Interviewer: A lone arginine sits in a patch of the target that is otherwise rich in acids. That makes it an unusual feature for a binder to work with, so let's start there. The target is an MmcQ/YjbR family DNA-binding protein from Rhizobium, and its sequence is: MTDEDLISLALCLPEAAENSHFGTRDFRVRGKIFMTLPGPDFCVVKLTPDQQQMALATMPGDIMAVPGGWGLKGFARLFHHDADHETIRSLVQRAWRNVAPKSMALPEGSAPCRLRRSAANRPHNPRNRRARHHSR
The starting binder is an 84-residue minibinder: QSKEDRRIFKELVANIKYVLKVALKFVKSQKKKGESLKDIKEVLSDSFFIKYFSLLRRGKNLSKKNKKKILKMYLKAKKTVMSQ

Computed backbone of the complex, before any changes:
């Protein structure tokens, strides 16, 4: 997924808005950051610590914990250039869900989880290769 | 080729077993925190859906026999977790 595709995906979420902090692009709902775009190779999504542990287990190489205290809070690096689109969509939507008010719902058409499961019947995606790690 | 197939297969088997362990721990943790069963299952369903794509990508060079075995193991793990 390109940075443009990722940004469009994030901004399509209800009340999502782009902002910045110290020169880093961020994406917020009701003033709370759910995603940032700090470098050329990854975005950062706000997961809970338990959700981060699940993501690390299920998607080895597509996800890593942010180094330091932010990683302990559940922030995770997502390698969106190499990960498949369904992985990226699911995690970006999860991050938005974590910070958005519970009363704010996803529009039915913007949460095609059922469609993603249909796409899961496809044999493979050659772009989804072995993980690339950015050690810090 | 046969060596590479066995290596990838062993890695994916170990990963599926680890995912099962982490997912069961996730369920217990979320229940203790008072999370609703609906919310727990939504996260689990999304996680296993994404795991399916990860298995297809990492196992693209597996033999047809070993792809079937991995899929069977994945489905069993998912069923175990989703039945909690």
């Amino acid at each position: 997924m390109t940075d443009e595709d990722l940004i469009s995906l994030a901004l399509c979420l209800p009340e999502a808005a782009e902002n910045s902090h110290f020169g880093t692009r961020d994406f917020r709902v009701r003033g709370k950051i759910f995603m940032t775009l700090p470098g050329p190779d990854f975005c950062v999504v706000k997961l809970t610590p338990d959700q981060q542990q699940m993501a690390l287990a299920t998607m080895p190489g597509d996800i890593m914990a942010v180094p330091g205290g932010w990683g302990l809070k559940g922030f995770a690096r997502l390698f969106h250039h190499d990960a498949d689109h369904e992985t990226i969509r699911s995690l970006v939507q999860r991050a938005w869900r974590n910070v958005a008010p519970k009363s704010m719902a996803l529009p039915e058409g913007s949460a095609p989880c059922r469609l993603r499961r249909s796409a899961a019947n496809r044999p493979h995606n050659p772009r989804n290769r072995r993980a690339r790690h950015h050690s810090r | 080729q046969s060596k590479e197939d066995r290596r990838i297969f062993k890695e994916l088997v170990a990963n599926i077993k680890y995912v099962l362990k982490v997912a069961l721990k996730f369920v217990k943790s979320q229940k203790k925190k008072g999370e609703s069963l609906k919310d727990i299952k939504e996260v689990l369903s999304d996680s296993f859906f994404i795991k399916y794509f990860s298995l297809l990508r990492r196992g693209k060079n597996l033999s047809k026999k070993n792809k079937k075995k991995i899929l069977k193991m994945y489905l069993k793990a998912k069923k175990t977790v989703m039945s909690q």
Where does the arginine sit, and what does the binder do around it?

Designer: It is R94 on the target, at one end of the site. Binder D46 forms a salt bridge with it, and binder V43 lies against it. Around it are the target acids D50, D62, D82, D84 and E86, and between these runs a greasier strip that includes M54, A57, M59 and L91. Binder helix 1 covers M54 and A57 with Y18, V22, A23 and F26, while S29, Q30 and K33 engage D50. Helix 2 brings I50 to M59 and T87, and R57 to D84. All of this is computed, not measured: the structures are models, and the effect of each change is inferred from how favorably a structure prediction model judges the interface.

Interviewer: Take S45T first. Binder S45 is on helix 2 and has no steady contact with the target. What does the extra methyl group do?

Designer: The mutation is predicted to weaken binding, so the starting design remains the current lead. The model no longer places the binder reliably, which leaves no new contacts to interpret. Since S45 touches nothing steadily to begin with, the contacts don't explain the loss.

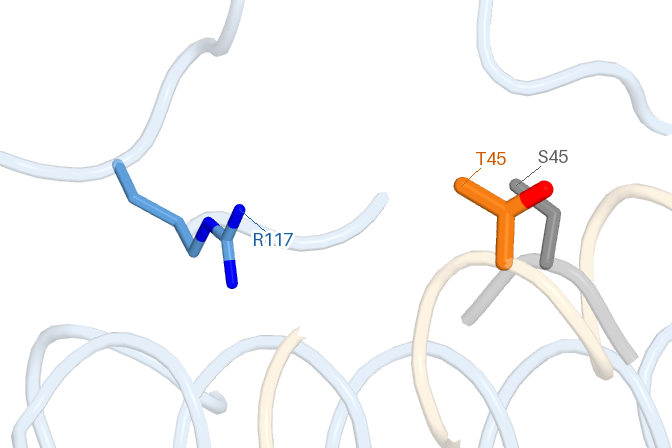
S45T near target residue R117, with the old side chain in gray, the new one in orange and the target in blue. Each close-up shows one of several predicted models, with close polar atoms joined by dashes; the text counts only contacts that most of the models share.

Interviewer: Next is R57E. Binder R57, on helix 2, forms a salt bridge with target D84. What happens when its charge is reversed?

Designer: The variant underperforms the current lead in silico, and the lead stays. Again there is no dependable placement to read. The likely reason is charge: a glutamate here would face an acidic part of the target, where repulsion replaces attraction.

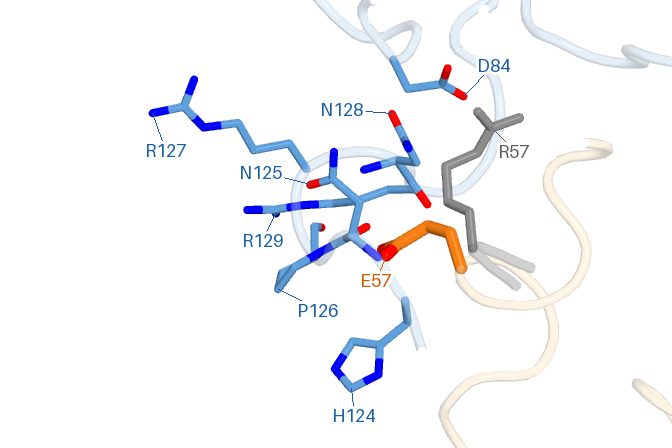
R57E laid onto the earlier design's pose, with target residues D84, H124, N125, P126, R127, N128 and R129.

Interviewer: What about V22L? Binder V22 is on helix 1, against target M54 and A57.

Designer: This one is predicted to be harmful, and the current lead is kept. The predicted complex loses its definite arrangement. Leucine is just as greasy as valine but larger, so a tight fit against M54 and A57 may be what suffers.

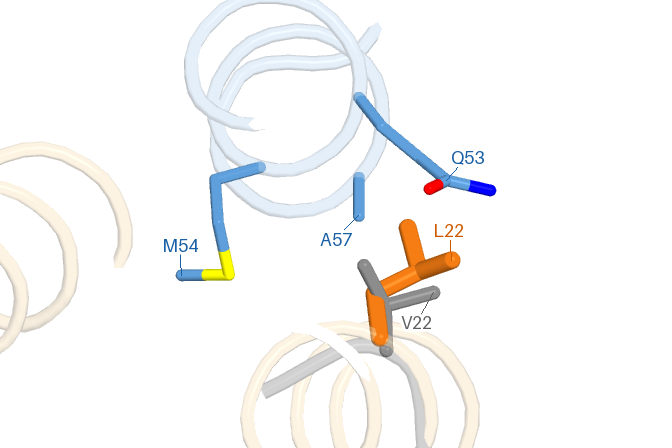
V22L laid onto the earlier design's pose, with target residues Q53, M54 and A57.

Interviewer: L44I keeps the size and only moves a branch. Binder L44, on helix 2, just grazes target M54. Does the shape matter?

Designer: Hardly. The mutation is predicted to be harmless, with no real gain, so the current lead doesn't change. I44 rests more firmly against M54, but both side chains are nonpolar and equal in size, which probably explains why so little changes.

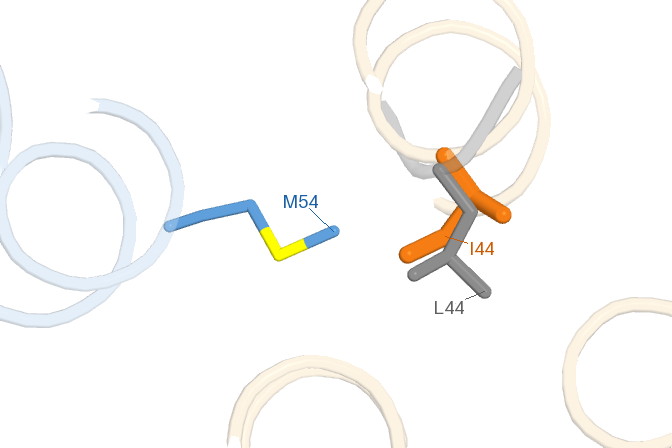
L44I beside target residue M54.

Interviewer: Now E42V. Binder E42 is on helix 2, at the edge of the site, in slight contact with target R94.

Designer: The variant is predicted to destabilize the complex, and the current lead stands. No trustworthy pose comes with it. Valine gives up a negative charge near the positive R94, and that is a plausible cause, though the original contact is weak.

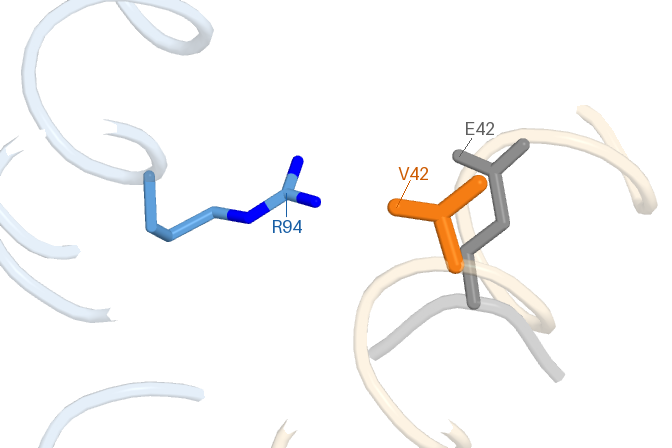
E42V near target residue R94.

Interviewer: K25R swaps one positive side chain for another. Binder K25, on helix 1, makes only marginal contact with target Q53. Does arginine do more?

Designer: It makes an extra contact, but affinity is expected to stay about the same, so the current lead is retained. R25 forms a hydrogen bond with Q53. Perhaps a single polar contact with an uncharged residue adds little here.

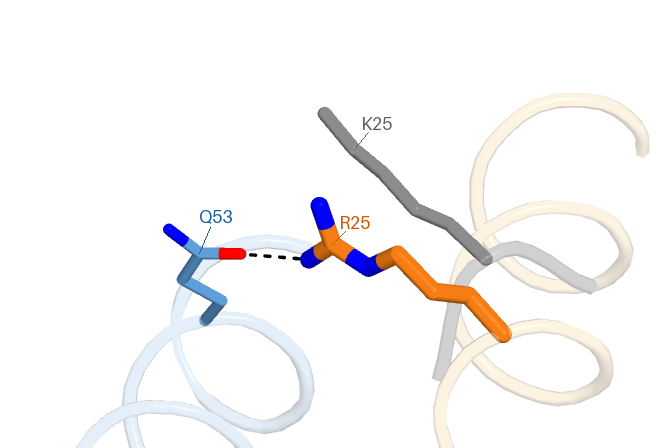
K25R beside target residue Q53.

Interviewer: Y74F removes a hydroxyl from helix 3. Binder Y74 has no steady target contact. Can a change there matter?

Designer: It can, and a great deal: the mutation is predicted to strengthen binding by a large margin, and the Y74F variant becomes the current lead. F74 doesn't touch the target steadily either. Instead the whole pose shifts, with binder S47 now against target T58 and binder I50 no longer against S90. The effect must be indirect. Phenylalanine is less polar and may suit the binder's own packing better, but the contacts can't confirm that.

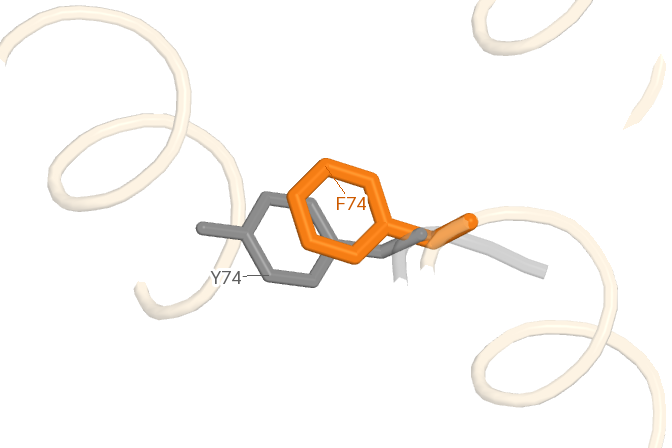
Y74F on helix 3 of the binder, with no target residue close enough to be drawn.

Interviewer: With F74 in place, consider S29H. Binder S29, on helix 1, hydrogen-bonds to target D50.

Designer: Affinity is expected to drop sharply, and the current lead remains the Y74F variant. H29 keeps only a faint contact with D50 and loses the hydrogen bond. Histidine is much bulkier than serine, so it may simply fit poorly in this spot.

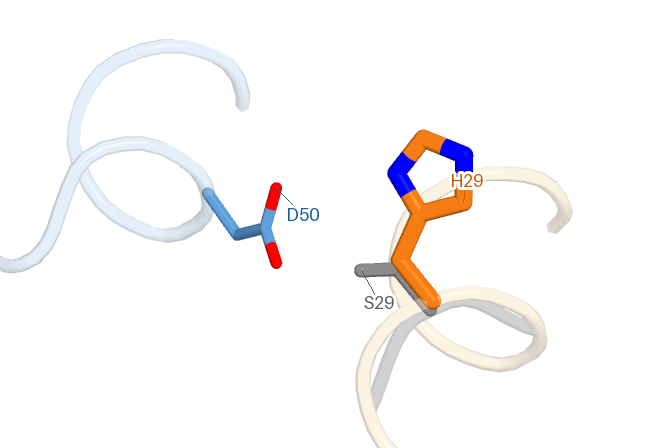
S29H beside target residue D50.

Interviewer: F26Y does the reverse of the helix 3 change and adds a hydroxyl. Binder F26, on helix 1, lies over target D50, Q51 and M54.

Designer: It is predicted to weaken binding, so F26 stays in the current lead. Y26 covers the same three residues, yet contacts are lost elsewhere: S47 with T58, and I50 with E86. The added polarity may be unwelcome beside M54, though the contacts at position 26 itself don't show a problem.

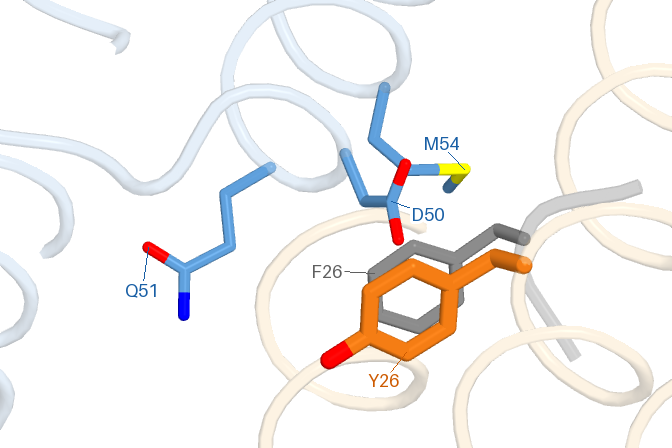
F26Y over target residues D50, Q51 and M54.

Interviewer: On helix 2, K51H replaces a long, charged chain with a ring. Binder K51 rests against target T58.

Designer: This variant far outperforms the current lead in silico and takes its place. H51 still rests against T58, so the visible differences are around it. Binder N15 gains a hydrogen bond to the backbone of A57, S54 gains one to the backbone of T58, and R57 pairs with D62. In exchange, S47 leaves T58 and I50 leaves E86. The shorter, aromatic side chain may let the helix settle better here, but that is only an inference.

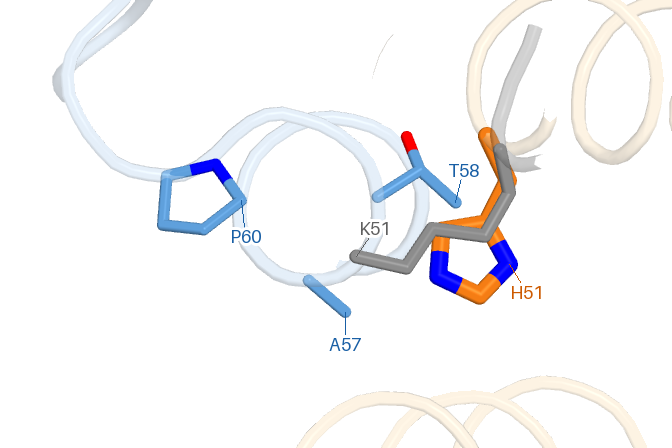
K51H with target residues A57, T58 and P60.

Interviewer: R57 now has a salt bridge with target D62. R57N would leave a short, neutral side chain there. What is the effect?

Designer: The mutation is predicted to be very harmful, and the current lead keeps R57. The model can't settle on a pose. Asparagine has neither the charge nor the length of arginine, so the pairing with the acids is probably lost.

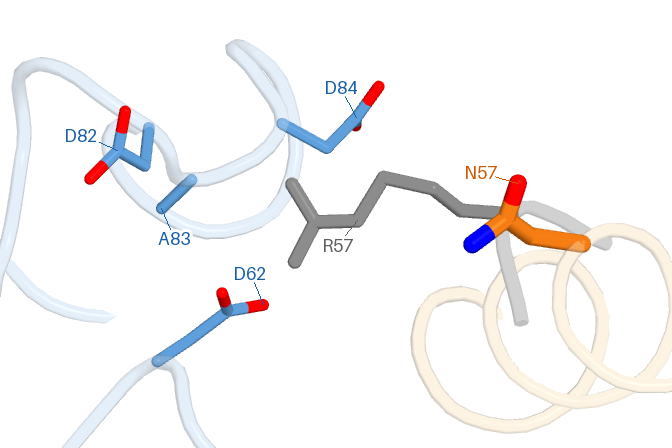
R57N with target residues D62, D82, A83 and D84.

Interviewer: Would a longer neutral side chain do better? R57Q replaces the same salt bridge to D62 with a glutamine.

Designer: It is still predicted to destabilize the complex, though less severely than asparagine, and the current lead holds. Q57 makes no steady contact with the target. Length without charge doesn't seem to be enough.

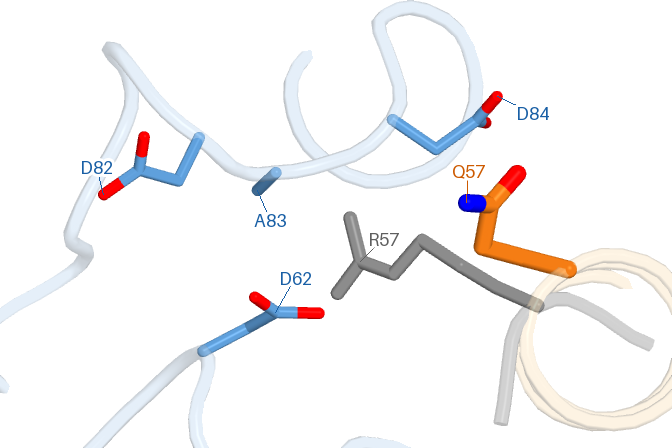
R57Q with target residues D62, D82, A83 and D84.

Interviewer: Then R57K keeps the charge and changes the rest of the group that bonds to D62. Is that sufficient?

Designer: It appears so. The variant is predicted to match the current lead, which is kept because nothing is gained. K57 preserves the salt bridge with D62 and adds a hydrogen bond to the backbone of D82. Across the four replacements at this position, positive charge is the feature that best fits the predictions.

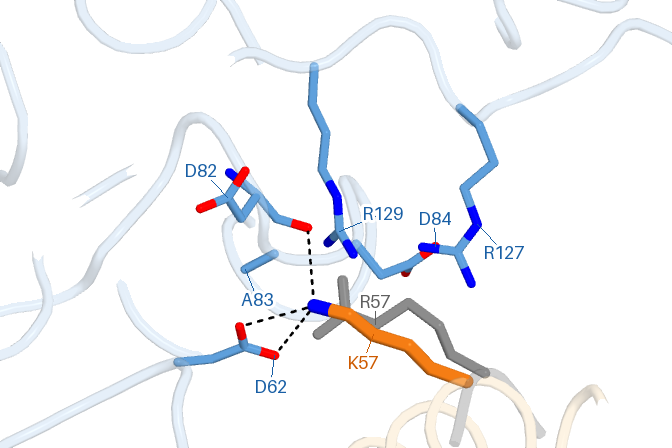
R57K with target residues D62, D82, A83, D84, R127 and R129.

Interviewer: Back to the edge of the site with E42Y. Binder E42 still only brushes target R94. Could an aromatic ring use that arginine better?

Designer: Not according to the model: the mutation is expected to reduce affinity, and E42 stays in the current lead. Y42 has slight contact with R94 and L106, and neither is firm. As with valine, the negative charge near R94 is gone, which may be the shared fault.

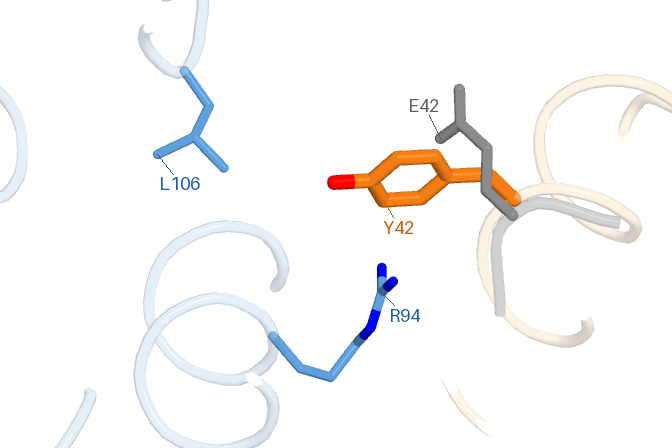
E42Y near target residues R94 and L106.

Interviewer: I50K puts a charge in the middle of helix 2. Binder I50 sits against target M59, T87 and L91.

Designer: Binding is predicted to weaken severely, so I50 is kept in the current lead. No reliable arrangement emerges. A charged lysine is a poor match for a spot lined by M59 and L91, which favor a nonpolar partner.

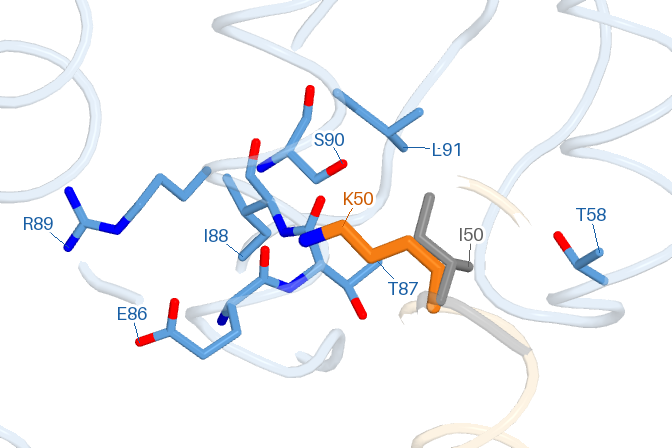
I50K laid onto the earlier design's pose, with target residues T58, E86, T87, I88, R89, S90 and L91.

Interviewer: S47F goes the other way, from small and polar to large and greasy. Binder S47, on helix 2, has only loose contact with target M54 and T58.

Designer: The mutation is predicted to be helpful, a plain gain, and the S47F variant becomes the current lead. F47 spreads over Q51, M54, A55 and L91. A large aromatic side chain probably covers nonpolar surface that serine leaves exposed.

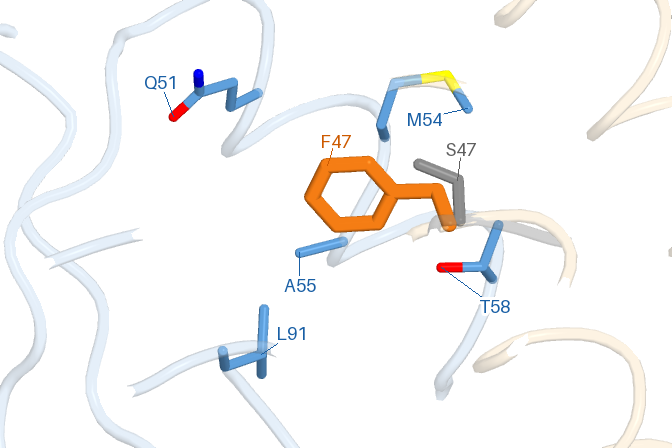
S47F over target residues Q51, M54, A55, T58 and L91.

Interviewer: So which design finishes as the best, and how does it compare with the start?

Designer: It is the starting binder with Y74F+K51H+S47F, predicted to be far better than the start, with a confidently modelled interface. Whether it binds in reality is unknown. Its sequence is: QSKEDRRIFKELVANIKYVLKVALKFVKSQKKKGESLKDIKEVLSDFFFIHYFSLLRRGKNLSKKNKKKILKMFLKAKKTVMSQ

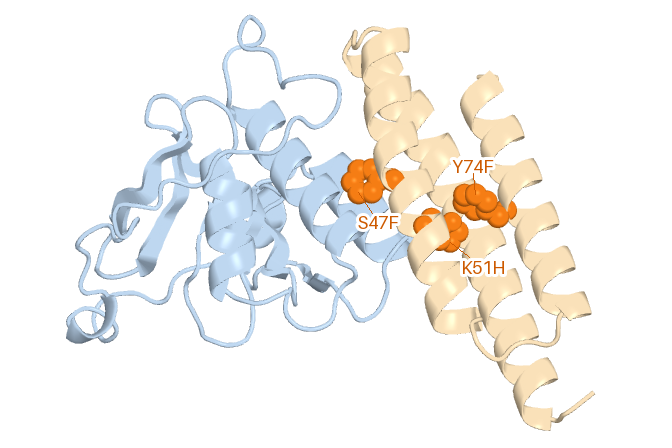
The whole final complex, target in pale blue and binder in pale orange, with the side chains that differ from the start shown as orange spheres.

Interviewer: What, then, does this target want from a binder?

Designer: The predictions favor a greasy center with matched charges around it. On helix 1, Y18, V19, V22, A23 and F26 cover the strip from target M54 to T58. Position 22 favors valine over the larger leucine, and position 26 favors phenylalanine over tyrosine. On helix 2, I50 should stay nonpolar against M59, T87 and L91, and a large aromatic at 47 is favored over serine.

The target's acids call for partners of the right kind. Position 57 needs a positive charge near D62, D82 and D84; arginine and lysine both serve, while neutral or negative replacements are predicted to be harmful. At D50, small S29 is favored over histidine, and Q30 and K33 also engage it, though neither is tested. At R94, D46 supplies the opposite charge, and keeping E42 nearby is favored over valine or tyrosine.

Some lessons are less certain. H51 is strongly favored over lysine, but its own contact hardly changes. F74 helps from a distance, and S45T hurts without a visible cause, so residues away from the interface deserve attention too. Above all, avoid putting a charge into the greasy center, bulk where the fit is close, or a neutral side chain where the acids need a positive one.